The target is an iron-sulfur cluster assembly accessory protein from Methanosarcinaceae.

Target sequence: MVEITDNAAVELKALLEEQGKEGLALRVFVAGMSCCGVQYGMSLEDDISEEHDLVVEDKGLKIVMNKDDADGLSEAKIDYVDGPSGKGFIIDNQNGGGCNTSSCGGGCC

Starting nanobody, numbered sequentially along the chain: EVQLVESGGGLVQAGGSLRLSCAASGSILGENLNRWYRQAPGKQRELVASILSSGRTYYVDSVKGRFTISRDNAENTLYLQMNSLKPEDTAVYYCWDLQMYPNMFEYWGQGTQVTVSS

All structures and outcomes here are computed predictions, and no binding has been measured.

## Alanine at 103

The first variant changes N to A at binder position 103, in CDR3, and predicted affinity decreases. N103 rests against target I90, whereas alanine only grazes F89 and I90, probably because it is too short. Binder Y101 also loses contact with target Y40.

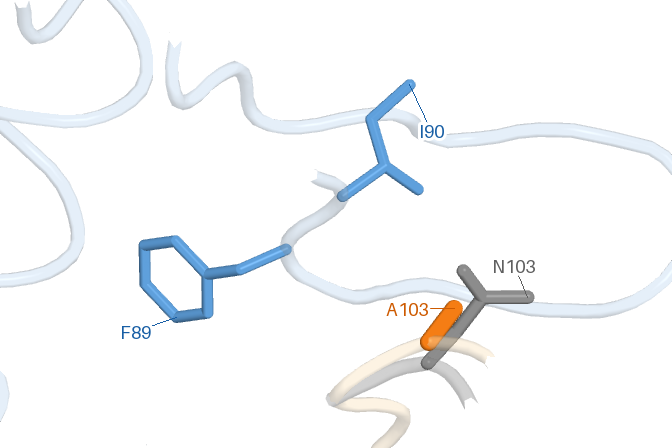
N to A at position 103 near target F89 and I90, with the old side chain gray, the new one orange and target residues blue. Only one of the repeated predictions is pictured each time, with dashes for its possible hydrogen bonds; the discussion ignores those that don't recur across predictions.

## Tyrosine at 103

With N to Y at position 103, predicted affinity again decreases. The variant cannot be placed reliably on the target, so contacts offer no explanation.

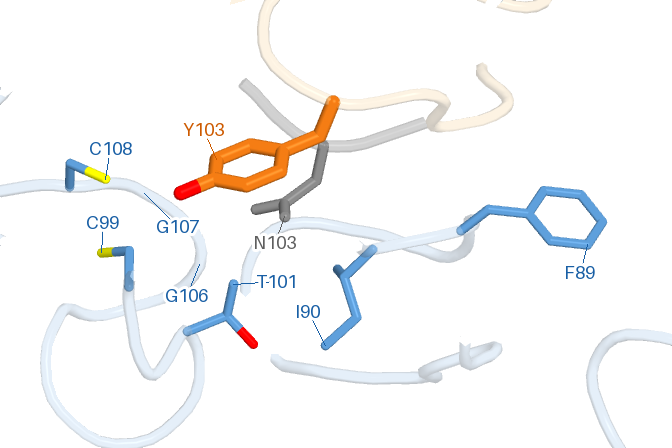
N to Y at position 103, with target residues including F89 and I90.

## Arginine at 105

Mutating F to R at position 105, in CDR3, sharply decreases predicted affinity. F105 lies across target V81, I90 and the stretch from S85 to G88. The arginine variant has no dependable pose, but a flexible, charged chain is plausibly a poor substitute for a ring on this largely nonpolar patch.

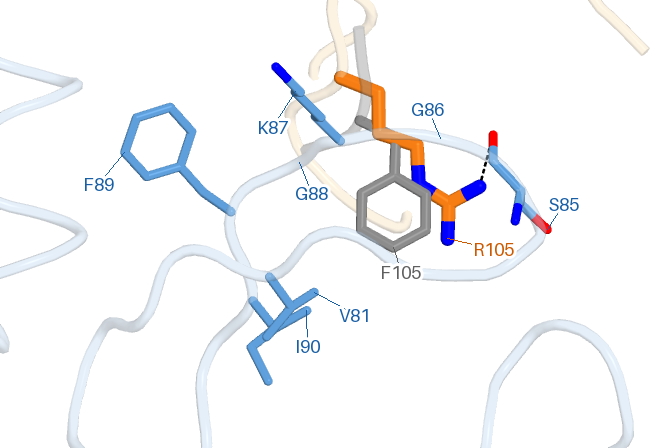
F to R at position 105, with target V81 and S85 through I90.

## Asparagine at 50

Predicted affinity decreases with S to N at position 50, in CDR2. Serine only brushes Q19 on the target helix, while asparagine packs against it and forms a hydrogen bond. However, binder R35 loses its own bond to Q19, and binder M100 loses its backbone bond to target M42. The new contact appears to come at the expense of existing ones.

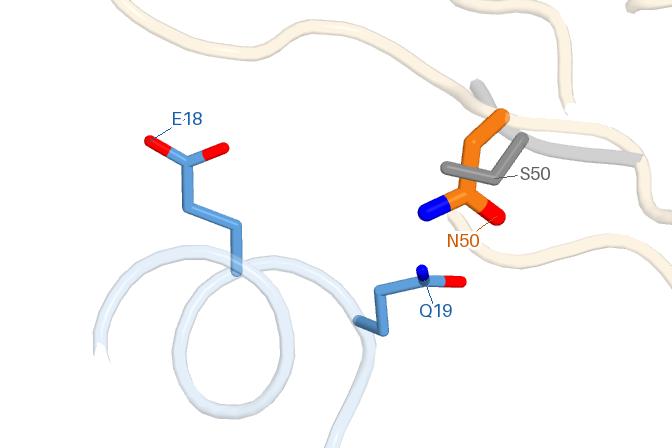
S to N at position 50, beside target E18 and Q19.

## Glutamine at 50

S to Q at position 50 brings a large decrease in predicted affinity and leaves the binding pose uncertain. Since both amides do worse than serine, and the longer does worst, space beside target Q19 may be limited.

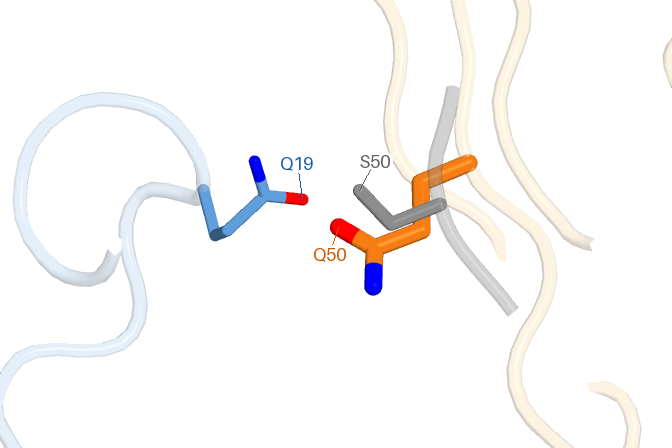
S to Q at position 50, beside target Q19.

## Proline at 103

N to P at position 103 leaves predicted affinity about unchanged. Proline makes no lasting target contact, and its neighbors rearrange: binder L98 reaches target F89, and binder Y101 trades target Q39 and Y40 for F29. Gains and losses may offset each other, so touching target I90 from this position is not indispensable.

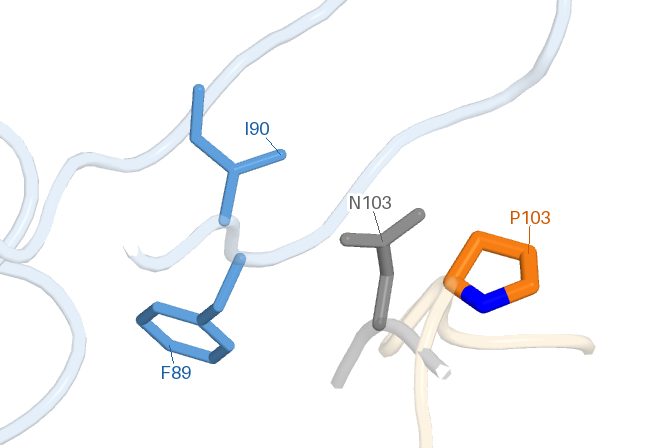
N to P at position 103, near target F89 and I90.

## Lysine at 56

Swapping R to K at position 56, in CDR2, makes little difference to predicted affinity. Both side chains pack against D46 in a target loop and form a salt bridge with it, suggesting that either positive residue serves. The starting sequence remains the best design so far.

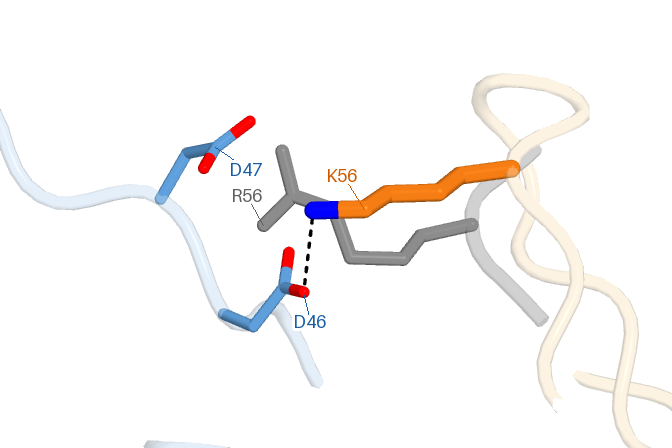
R to K at position 56, with target D46 and D47.

## Aspartate at 105

For F to D at position 105, predicted affinity decreases steeply. No trustworthy pose emerges. Like arginine, aspartate replaces the ring covering target V81 and I90 with a charged group, so losing nonpolar coverage likely matters more than the sign of the charge.

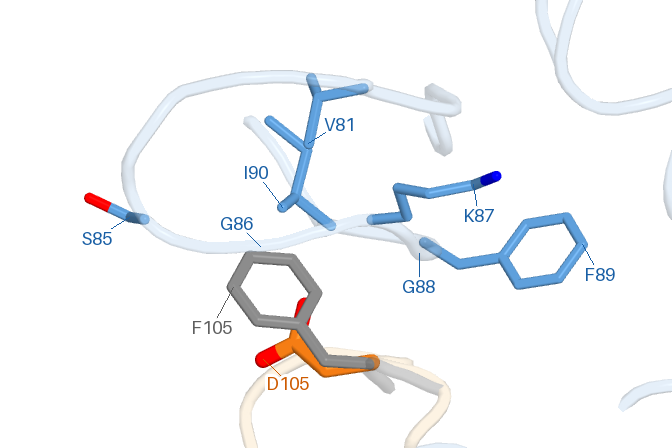
F to D at position 105, laid onto the earlier design's pose, with target V81 and S85 through I90.

## Glycine at 103, phenylalanine at 106

This variant combines N to G at position 103 with E to F at position 106, both in CDR3, and predicted affinity increases. Glycine gives up the packing on target I90 and only skims F89. F106 loses the glutamate's hydrogen bond to target Y80 but keeps the backbone bond and packing with K87, whose long aliphatic stem can suit a ring. Binder L33, L98 and M104 all gain contact with target L44.

This comparison alone cannot separate the two mutations. Both are carried forward in the best design so far.

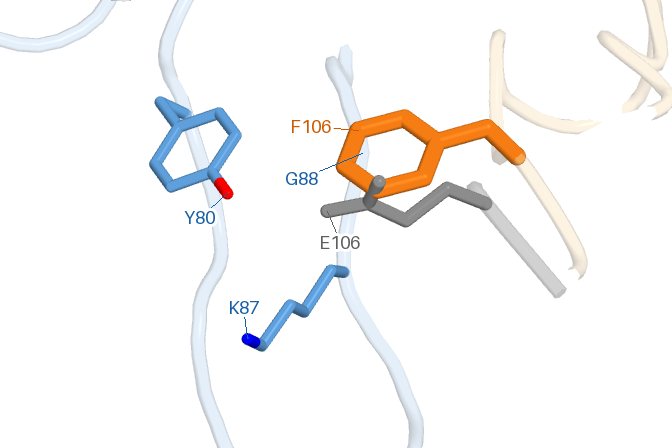
E to F at position 106, with target Y80, K87 and G88.

## Glutamine at 100

Predicted affinity increases when M to Q at position 100, in CDR3, is added. Like methionine, glutamine packs on target F29, M42 and S43 and bonds to the M42 backbone through its own. Binder F106 gains contact with target G88. A polar side chain of similar length may suit this site, though the unchanged local contacts do not explain the gain. Q100 is kept.

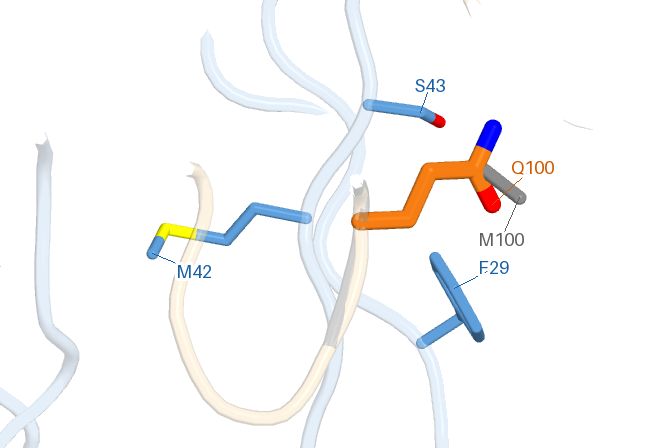
M to Q at position 100, with target F29, M42 and S43.

## Asparagine at 103

Reverting G to N at position 103 increases predicted affinity further. Asparagine recovers its packing on target I90, although binder S50 and Q100 lose packing on target Q19 and M42, respectively. Since glycine is the poorer choice here, the earlier paired gain probably came from F106. The best design so far now carries Q100 and F106, with N103 restored.

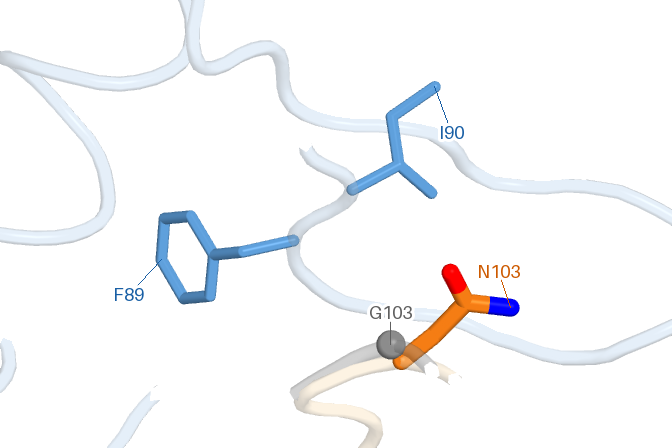
G to N at position 103, near target F89 and I90.

## Leucine at 99, tyrosine at 100

Together, Q to L at position 99 and Q to Y at position 100 greatly decrease predicted affinity. CDR3 residue 99 goes from a marginal contact with target M42 to no persistent one. Y100 keeps the backbone bond to M42 and adds a hydrogen bond to the target L44 backbone, but leaves F29. The pose shifts, and binder L47 loses target Q19. The bulkier ring may displace the binder, but neither mutation is tested alone.

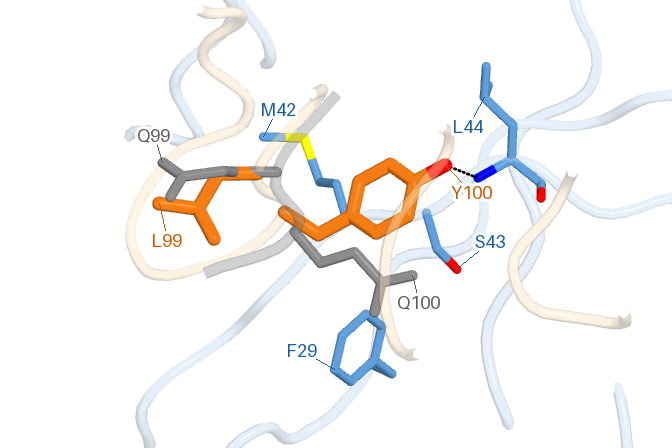
Q to L at position 99 and Q to Y at position 100, with target F29, M42, S43 and L44.

## Proline at 105

F to P at position 105 causes a large decrease in predicted affinity. The ring's contacts with target V81, G86 through G88 and I90 disappear. So do the flanking backbone bonds, from binder M104 to target F89 and binder F106 to target K87. Besides removing the ring, proline probably distorts the backbone that pairs with this target strand.

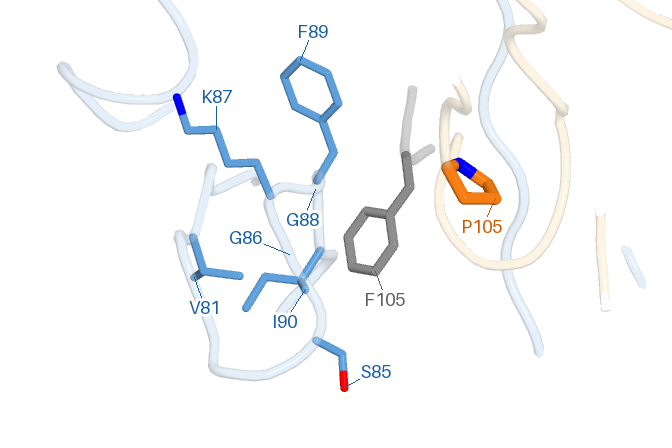
F to P at position 105, with target V81 and S85 through I90.

## Isoleucine at 104, histidine at 107

Predicted affinity decreases markedly with M to I at position 104 plus Y to H at position 107, both in CDR3. Isoleucine keeps the backbone bond to target F89 and packs on M42, L44 and F89, but no longer reaches L26 or S43. H107 bonds to the target S85 backbone, where tyrosine had no stable contact. Binder Q100 loses target F29, and binder Y101 loses Q39 and Y40. A shorter, branched residue may fill the site at 104 less well, though either mutation could be responsible.

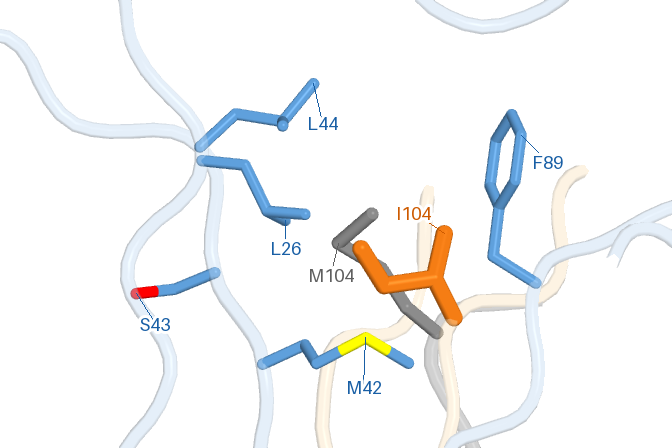
M to I at position 104, with target L26, M42, S43, L44 and F89.

## Arginine at 107

On its own, Y to R at position 107 decreases predicted affinity. Neither residue holds a consistent contact with the target, so the effect may be indirect. In CDR1, binder N32 gains contacts with target S43 and L44 while binder L33 loses L44, but this does not clearly explain the decrease.

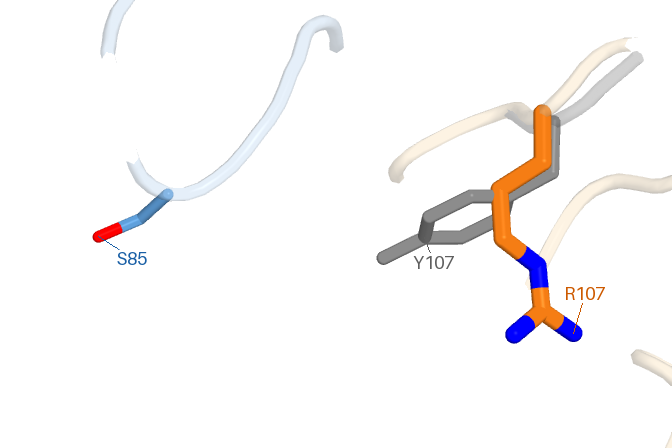
Y to R at position 107, near target S85.

## Valine at 101

Changing Y to V at position 101, in CDR3, decreases predicted affinity substantially. Tyrosine covers target A31 and the strand from Q39 to G41. Valine touches only F29 and A31, and seems too small to span that surface.

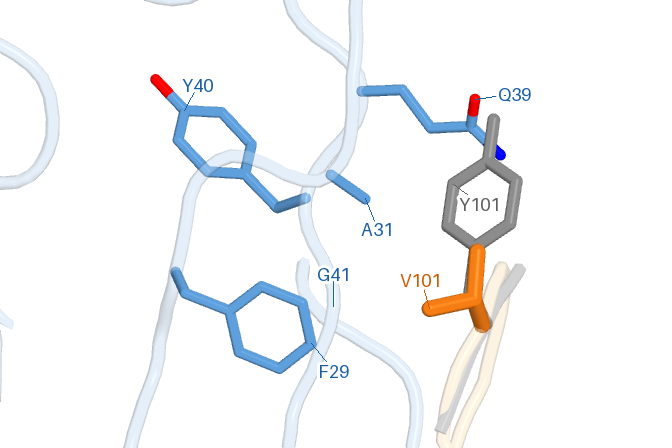
Y to V at position 101, with target F29, A31, Q39, Y40 and G41.

## Phenylalanine at 101

With Y to F at position 101, predicted affinity holds roughly steady. Phenylalanine keeps the contacts with target A31, Q39, Y40 and G41, suggesting that the ring matters and the hydroxyl adds little. Y101 stays.

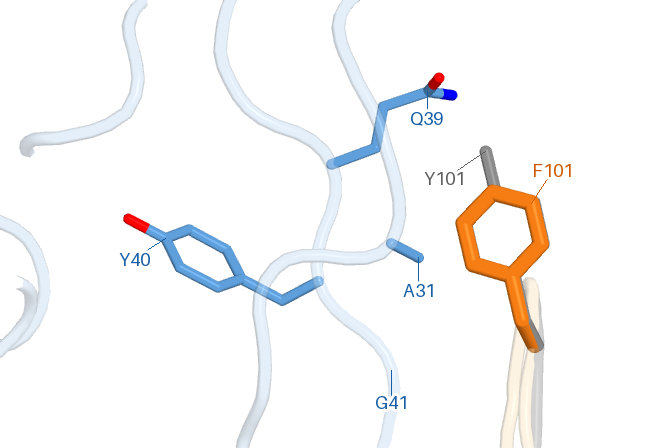
Y to F at position 101, with target A31, Q39, Y40 and G41.

## The resulting design

The best design overall differs from the start by M to Q at position 100 and E to F at position 106. Its predicted affinity is much higher, and its interface is modelled with confidence.

Final sequence: EVQLVESGGGLVQAGGSLRLSCAASGSILGENLNRWYRQAPGKQRELVASILSSGRTYYVDSVKGRFTISRDNAENTLYLQMNSLKPEDTAVYYCWDLQQYPNMFFYWGQGTQVTVSS

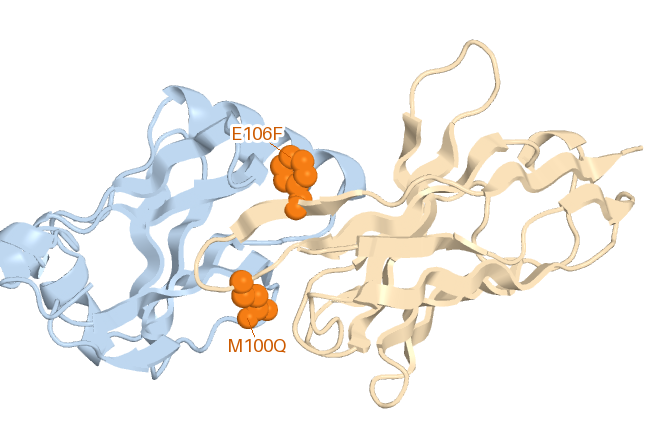
The final complex, with the target pale blue, the binder pale orange and side chains that differ from the start as orange spheres.

## What the target wants

The predictions favor a CDR3 whose backbone bonds to the target's strands, with binder position 100 paired to M42, 104 to F89 and 106 to K87. They favor an aromatic ring at 101 over target A31 and Q39 through G41, and phenylalanine at 105 over target V81 and I90. Glutamine is preferred at 100, asparagine at 103 and probably phenylalanine at 106. Methionine at 104, reaching target L26, M42, L44 and F89, is worth retaining, though it is never varied alone.

On the target helix, binder R35, Y37, L47 and W96 engage L15, E18 and Q19, but their roles are untested. Nearby, the predictions favor a small serine at binder position 50, and accept arginine or lysine at 56 opposite target D46.

The changes to avoid are charge or proline at 105, larger amides at 50, valine at 101, alanine, glycine or tyrosine at 103, and arginine at 107. A new hydrogen bond is not enough to raise predicted affinity when established contacts are lost with it.